Substitutions in a minibinder against an archaeal HTH bat-type protein

The target is an archaeal protein containing a bat-type helix-turn-helix (HTH) domain; the sequence used may be just one domain of it. Its binding site combines a hydrophobic helical surface, edged with lysines, and neighbouring loops and strands that offer backbone groups and acidic side chains.

Target sequence: MREIHLRWTAETVANSEYAPIAKIAHSLEVVGHLDIGEDGIRQLIHATFCDGCGPDDLNDVPFLKVESVLGLGDGGHIVVWNSHPLSIAAIKFANIHILPPYTYGGEGISIKVRGVPSGISKFLKIARKLLPPDVVKVVEMESNKSIIETLLTERQIECMKLAVASGYYEHPKKINLRELAELMDTPRSTLQEHLSRAEIALMHWGSDQTE

Starting 69-residue minibinder: MRKRIIPYKGKLYELVKLGMPDEDVLFFIYQNVEDPSKFYLLLFLVDDVFRGVFDSKEEALQEVKKRIQ

Predicted structure:
């Protein structure tokens, strides 16, 4: 799993399909997604409008529709339907997720995309063809705990690692369960239980990751 | 109800078809708001983005098939 940060400057926005927004809003900060549809995203937005502009002016942008305005006085929150093809691509490709909060508007575009390396690479290629980002930053996910350590006990991890290293999961097997149990000085039934529980946990985790 | 319009070369187009023929290909066919005989194809491929205007929805769909084979 990787995360990238993409940024487009105000100048780039001014020369793009997003240019009409620059005359209406300095920034539209998407704080969450209220709905992810076939052909767009319903976005909850905290907006900073240009002088003399307000929420209804966003309806002048061809791919935006203001659906409601929540709150008073300071720009509040607004509900906006966004049907831009890049937004649709970001929700349609299964191997990536666009992460609120993110911004677009006259001051620029700033988004975070998390996904598997192949999905991120593909999305970046599409973005480069549509509107090349001015900045691409790869963020390495630092973790003090492996997700494996949250799914499996220490003994299950130990058994799994040795089984893999010994060729237990190869076809044909390089070691059978009896031989592995002897290697580990562990009863065969105990080893089988540890490996079975590890397999079950990992298969459930793997199934959940495919959506 | 939902607004599904984008500009292309100074003209407005409304979405009439969206498809994802495989996990790596996504396409949009838009119809010109002022000239219903014109269709804009936006096609996202593995390594490329194709854009073109066609004289029918069927011609735009044929271009999708041509480029994904």
């Amino acid at each position: 799993m990787r995360e990238i940060h993409l940024r487009w400057t105000a100048e780039t926005v001014a020369n793009s399909e997003y240019a009409p927004i620059a005359k209406i809003a300095h920034s539209l900060e998407v704080v969450g997604h209220l709905d992810i549809g076939e052909d767009g995203i319903r976005q909850l937005i905290h907006a900073t409008f240009c002088d003399g502009c307000g929420p209804d002016d966003l309806n002048d942008v061809p791919f935006l529709k203001v659906e409601s305005v929540l709150g008073l006085g300071d720009g509040g929150h607004i509900v906006v339907w966004n049907s831009h093809p890049l937004s649709i691509a970001a929700i349609k490709f299964a191997n990536i997720h666009i992460l609120p909060p993110y911004t677009y508007g006259g001051e620029g575009i700033s988004i975070k995309v998390r996904g598997v390396p192949s999905g991120i690479s593909k999305f970046l290629k599409i973005a480069r063809k549509l509107l090349p980002p001015d900045v691409v930053k790869v963020v390495e996910m630092e973790s003090n705990k492996s997700i494996i350590e949250t799914l499996l006990t220490e003994r299950q991890i130990e058994c799994m690692k040795l089984a893999v290293a010994s060729g237990y999961y190869e076809h044909p097997k390089k070691i059978n369960l009896r031989e592995l149990a002897e290697l580990m000085d562990t009863p065969r039934s105990t080893l089988q239980e540890h490996l079975s529980r590890a397999e079950i946990a990992l298969m459930h985790w793997g199934s959940d990751q495919t959506e | 109800m939902r607004k599904r319009i984008i500009p292309y070369k100074g003209k407005l187009y409304e979405l009439v078809k969206l498809g994802m023929p495989d996990e790596d290909v996504l396409f949009f066919i838009y119809q010109n708001v002022e000239d219903p005989s014109k269709f804009y194809l936006l096609l996202f491929l593995v390594d490329d983005v194709f854009r073109g205007v066609f004289d029918s929805k069927e011609e735009a769909l044929q271009e999708v098939k041509k480029r994904i084979q």

Every structure and outcome here is a computational prediction, and nothing has been assayed. Each mutant is built on and compared with the template, the best design so far. Substitutions always refer to the binder.

Mutant 1. With Lys3Asp and Phe28Met, predicted affinity falls sharply. Binder loop residue Lys3 hydrogen-bonds to the backbone of target Asn59 and Val61 and rests on Pro62; aspartate, short and negative, loses all three interactions. Met28 keeps the contacts with target Pro85 and Ile88, so position 3 is the likelier cause, although the pair is not separated.

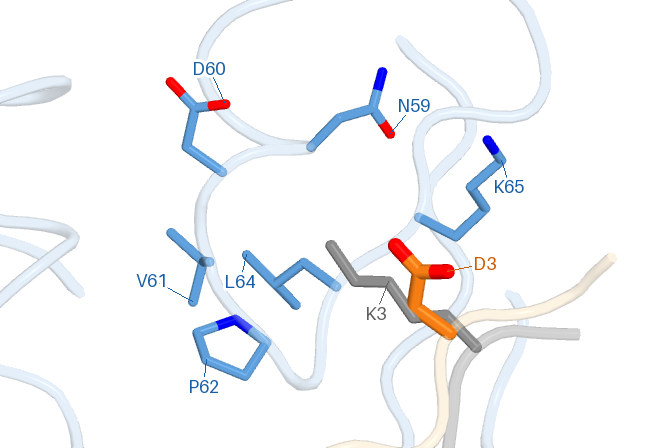
Lys3Asp beside target Asn59, Val61 and Pro62, with the old side chain gray, the new one orange and target residues blue. Dashes in these pictures mark polar contacts in a single prediction; the text follows the consensus of the predictions, so the two can differ.

Mutant 2. Arg4Pro makes the modelled interface deteriorate. Proline still touches target Asp39 but has no charge to sustain arginine's salt bridge to it. Binder Arg2 also loses its bridge to Asp39, and Lys3 its bonds to target Asn59 and Val61, suggesting that the rigid ring disturbs the surrounding loop.

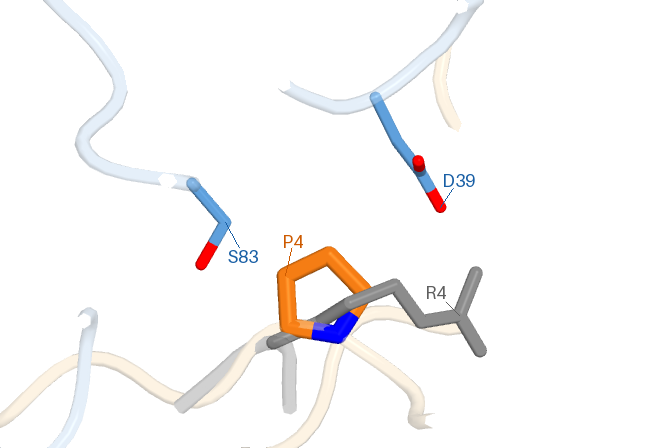
Arg4Pro with target Asp39 and Ser83.

Mutant 3. The Leu18Gln, Asp47Ser mutant is expected to be a much weaker binder. On the binder's second strand, Gln18 trades packing against target Asp39 and Ile88 for a hydrogen bond to the Glu38 backbone. Neutral Ser47 gives up the salt bridge to target Lys125, and binder Asp24 loses its hold on target Lys122. Any of these losses could contribute.

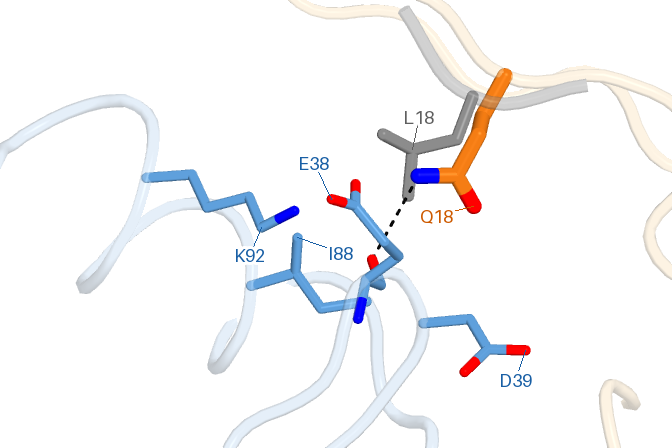
Leu18Gln with target Glu38, Asp39, Ile88 and Lys92.

Mutant 4. Computed binding goes down with Asp24Trp. This loop position keeps its backbone hydrogen bond to target Lys122, and the indole adds packing against Ser118, Gly119 and Lys122. The salt bridge to Lys122 disappears, however, and the added surface apparently does not compensate.

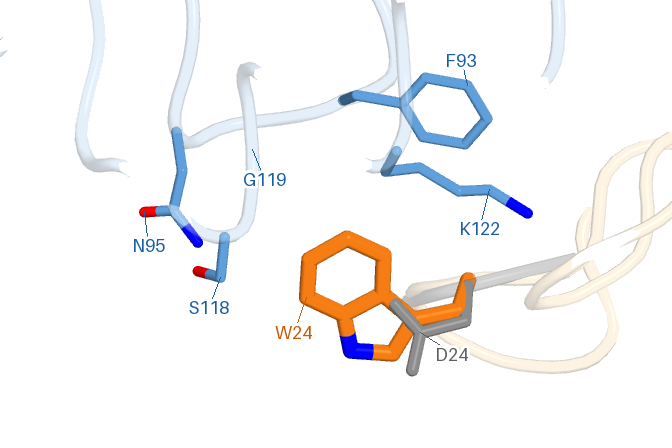
Asp24Trp near target Ser118, Gly119 and Lys122.

Mutant 5. Phe28Leu leaves predicted affinity about the same. On the binder's third strand, leucine still meets target Ile88 but no longer reaches Pro85, while contacts elsewhere are both gained and lost. An aromatic ring seems dispensable here, but the template retains Phe28.

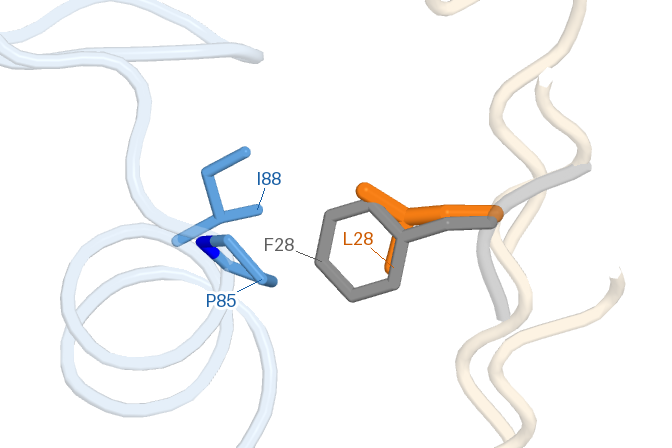
Phe28Leu facing target Pro85 and Ile88.

Mutant 6. Arg4Leu with Leu26Tyr is far inferior by the score. The binder cannot be placed reliably, so its new contacts are unknown. Leucine removes the charge that pairs with target Asp39, while tyrosine brings a bulky, hydroxyl-bearing ring to the spot that Leu26 fills among target Ile88, Ala89, Lys92 and Phe93.

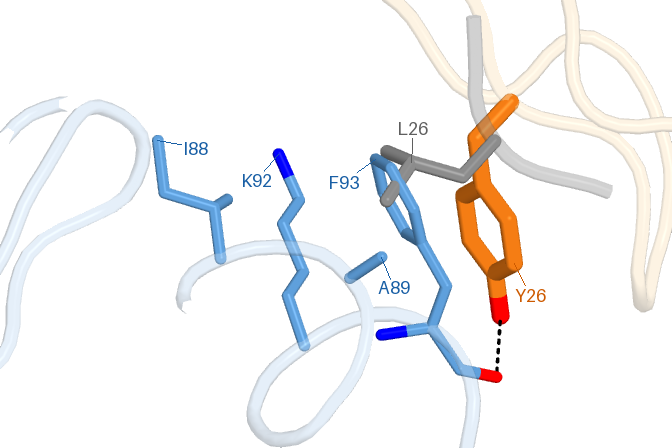
Leu26Tyr with target Ile88, Ala89, Lys92 and Phe93.

Mutant 7. Combining Leu15His, Met20Phe, Glu23Ala and Leu42Val sends computed binding steeply down, with no dependable binding geometry. In the template, Met20 lies against target Lys92 and Phe93, and Leu42 against Pro85; the other two positions only graze the target. A stiffer side chain at 20 or a shorter one at 42 might spoil the fit.

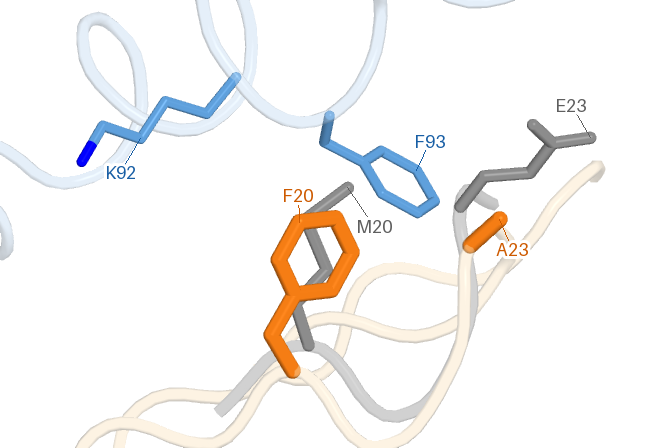
Met20Phe and Glu23Ala near target Lys92 and Phe93.

Mutant 8. With Leu26Met, the modelled interface improves. Methionine keeps target Lys92 and Phe93 but lets go of Ile88 and Ala89. Elsewhere, binder Lys3 gains a bond to the target Leu64 backbone and binder Arg51 reaches target Leu130, while Asp24 loses its backbone bond to target Lys122. Those shifts also occur in mutant 5, so the contacts do not explain the gain; a flexible, unbranched chain may simply fit more comfortably. Met26 enters the template.

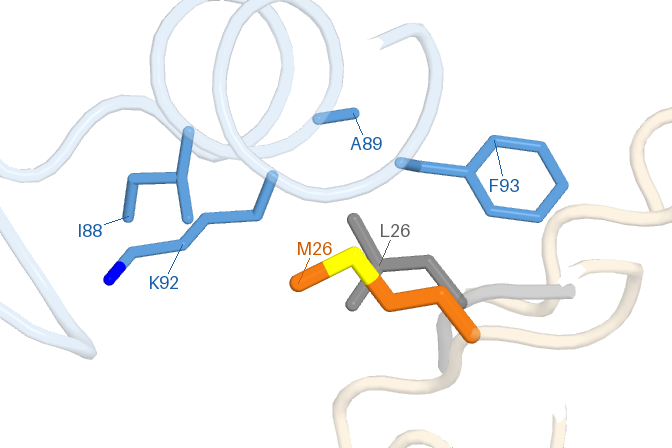
Leu26Met with target Ile88, Ala89, Lys92 and Phe93.

Mutant 9. Pro7Lys, Leu12Trp, Asp24Phe and Asp47Leu together make predicted affinity fall a long way, and the binder's placement becomes uncertain. Pro7 and Leu12 normally flank target Pro62, and both replacements are larger. The other substitutions turn acids near target Lys122 and Lys125 into hydrophobic residues, ruling out the salt bridge to Lys125.

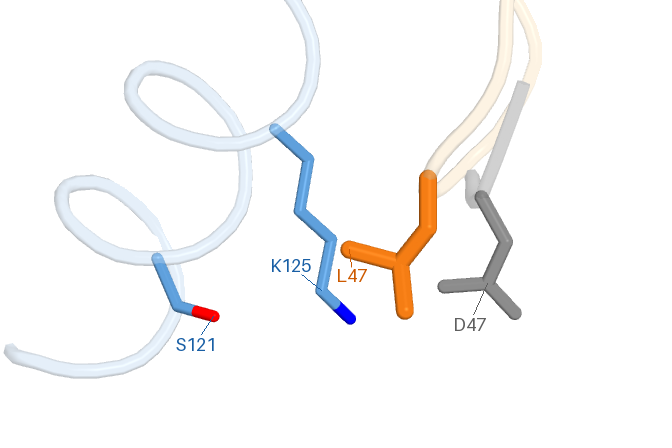
Asp47Leu near target Ser121 and Lys125, with the mutant overlaid on the template's pose.

Mutant 10. Val46Glu is level with the template by the score. Valine at this loop position only brushes target Phe93 and Lys125, and glutamate only brushes Lys125, forming no salt bridge. An acid near a lysine evidently need not help, and Val46 stays.

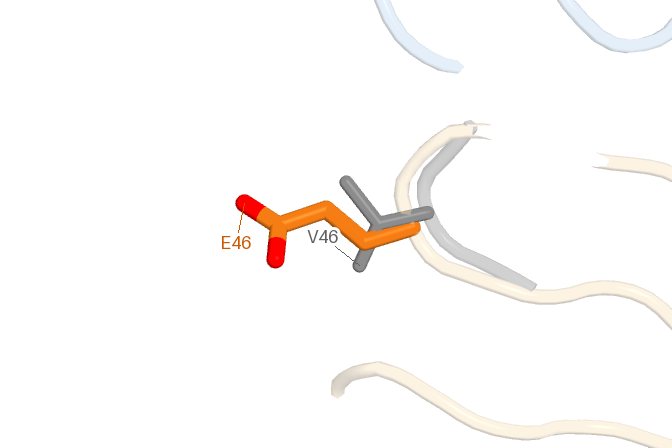
Val46Glu, with no target residue close enough to be drawn.

Mutant 11. The modelled interface deteriorates badly with Pro7Asn and Asp24Phe. Proline's ring sits against target Glu17 and Pro62, whereas polar asparagine hardly meets either. Position 24, already marginal in this template, now only skims target Phe93. Lost packing at position 7 is a plausible cause, though removing an acid near target Lys122 may also matter.

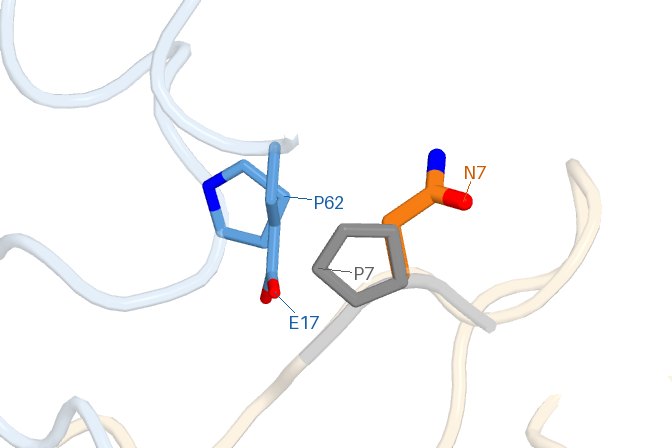
Pro7Asn with target Glu17 and Pro62.

Mutant 12. A far weaker binder is expected from Ile5Phe, Glu23Tyr, Phe44Trp and Asp47Gln, which yield no trustworthy complex. Phe44, on the binder's fourth strand, contacts target Ala89, Phe93, Ile126 and Leu130, where tryptophan may be too large. Gln47 lacks the charge to pair with target Lys125. The other rings replace residues whose backbones bond to target Phe63 and Lys122, so no single cause stands out.

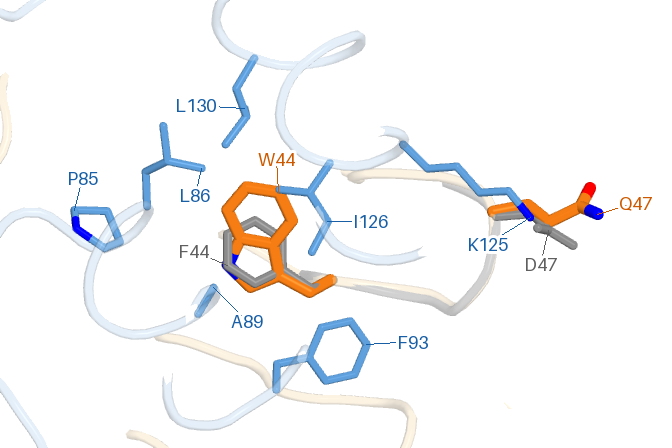
Phe44Trp and Asp47Gln near target Ala89, Phe93, Lys125, Ile126 and Leu130, overlaid on the template's pose.

Mutant 13. Lys3Glu plus Met26Phe brings a large fall in predicted affinity. Glu3 loses the hydrogen bonds to target Asn59, Val61, Leu64 and Ser83, keeping only contact with Lys65. Phe26 actually adds packing against target Ile88 and Ala89. As in mutant 1, the likely problem is an acid where lysine's ammonium group can donate bonds to backbone carbonyls.

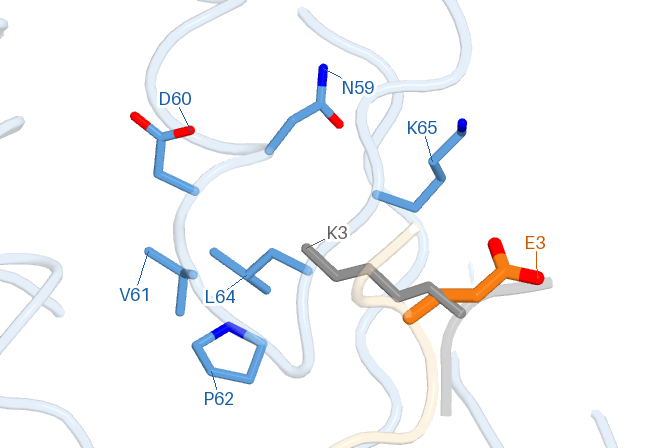
Lys3Glu beside target Asn59, Val61, Pro62, Leu64 and Lys65.

Mutant 14. Met1Asp, Ile5Gln, Asp22Ser and Arg51Lys together make predicted affinity rise. On the binder's first strand, Gln5 keeps the packing on target Pro62 and the backbone pairing with Phe63, and adds a backbone bond to Pro62. Positions 1 and 22 make little or no contact, Lys51 loosens from target Leu130, and binder Lys3 loses its bonds to target Val61 and Leu64. Better backbone pairing may explain the gain, but no substitution is tested alone. All four join the template.

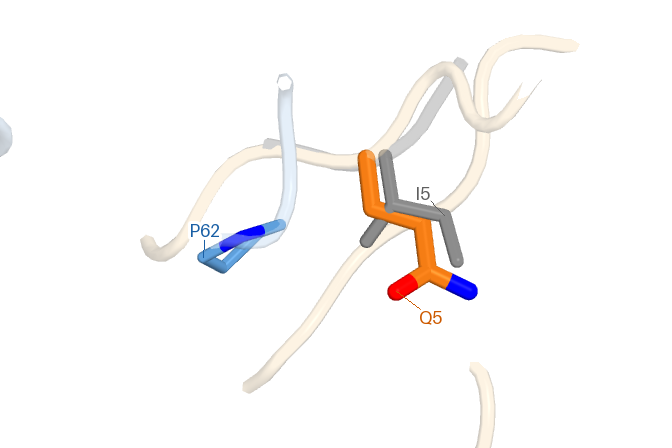
Ile5Gln beside target Pro62.

Mutant 15. Computed binding drops with Gln5Tyr and Ile6Asn. Tyr5 hydrogen-bonds to target Glu17 and takes over Ile6's packing against Glu17, His84 and Pro85, while Asn6 moves to Pro62. The strand appears to slip: position 5 loses its backbone bonds to target Pro62 and Phe63, and binder Arg4 loses its salt bridge to target Asp39.

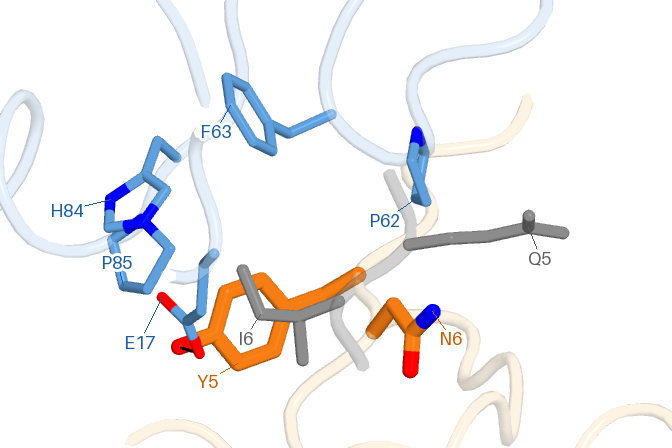
Gln5Tyr and Ile6Asn with target Glu17, Pro62, Phe63, His84 and Pro85.

Mutant 16. The mutant carrying Arg2Phe, Lys3Asp, Tyr30Lys and Phe44Trp is greatly inferior by the score and has no reliable docked position. It replaces Arg2, which lies on target Trp81, and Tyr30, which scarcely reaches Pro85. It also repeats the acid at 3 and the tryptophan at 44, probably forfeiting the bond to target Asn59 and crowding the helical surface.

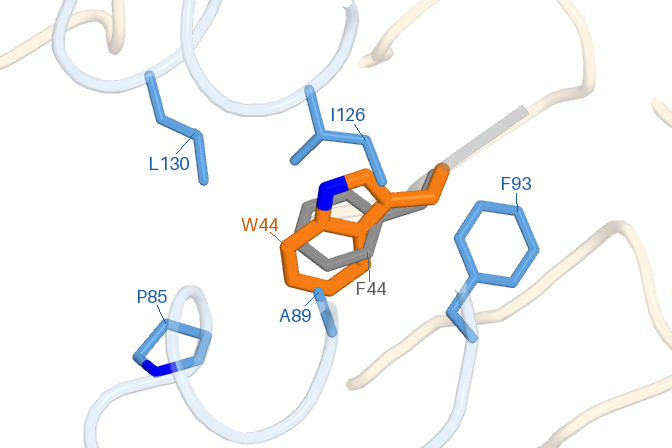
Phe44Trp near target Pro85, Ala89, Phe93, Ile126 and Leu130, overlaid on the template's pose.

Mutant 17. With Arg2Val, Val25Trp, Phe44Gln and Val49Trp, the modelled interface deteriorates severely, leaving the binder's orientation unresolved. Gln44 would put a polar amide into the hydrophobic patch, and Val2 offers target Trp81 less surface. Tryptophans replace small valines, one near target Phe93 and one against Ile126 and Lys129. Polarity, crowding or both could be responsible.

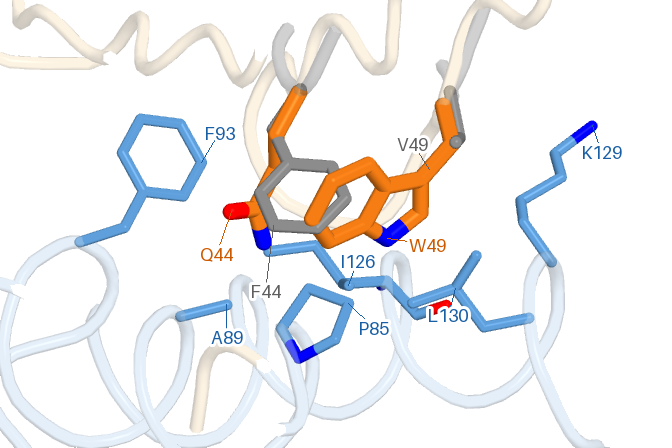
Phe44Gln and Val49Trp near target Phe93, Ile126, Lys129 and Leu130, overlaid on the template's pose.

Mutant 18. Gly19Glu with Phe44Ile is expected to be a stronger binder. Position 19 has no steady target contact before or after. Ile44 keeps target Phe93 and Ile126 but releases Ala89 and Leu130. Binder Met26 now reaches target Ala89 and Arg2 regains its salt bridge to target Asp39, while Val49 leaves target Ile126. A compact hydrophobe may let the surfaces settle together, or replacing glycine may steady the second strand. Both substitutions are kept.

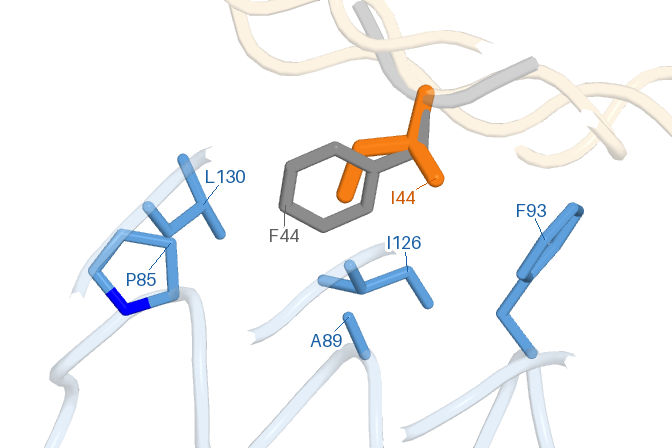
Phe44Ile with target Pro85, Ala89, Phe93, Ile126 and Leu130.

Mutant 18 is the best design overall, far superior to the start by the score and with a confidently modelled interface. It carries Met1Asp, Ile5Gln, Gly19Glu, Asp22Ser, Leu26Met, Phe44Ile and Arg51Lys.

Final sequence: DRKRQIPYKGKLYELVKLEMPSEDVMFFIYQNVEDPSKFYLLLILVDDVFKGVFDSKEEALQEVKKRIQ

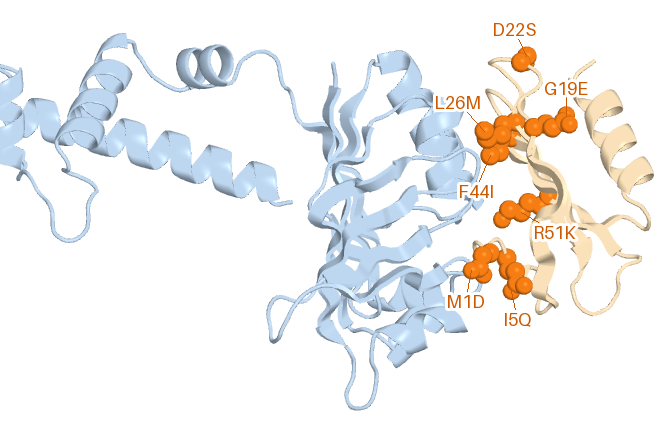
The final complex, with the target pale blue, the binder pale orange and side chains that differ from the start as orange spheres.

Against the target's loops, the predictions favor a basic binder segment: Arg2 and Arg4 paired with target Asp39, and Lys3 bonded to the target backbone at Asn59. Binder Gln5 supplies backbone pairing with target Pro62 and Phe63, supported by nonpolar Ile6, Pro7 and Leu12. Against the helices, they favor moderately sized hydrophobes: Met26 and Ile44 around target Phe93, Leu42 at Pro85, and phenylalanine or leucine at 28 facing Ile88. At the rim, binder Asp47 and Asp48 pair with target Lys125 and Lys129.

The predictions argue against proline at 4 and tryptophan at 24. Less certainly, since these appear only in combinations, they disfavor acids at 3, polar residues at 6 or 7, aromatics at 26, tryptophan or glutamine at 44, and loss of the charge at 47.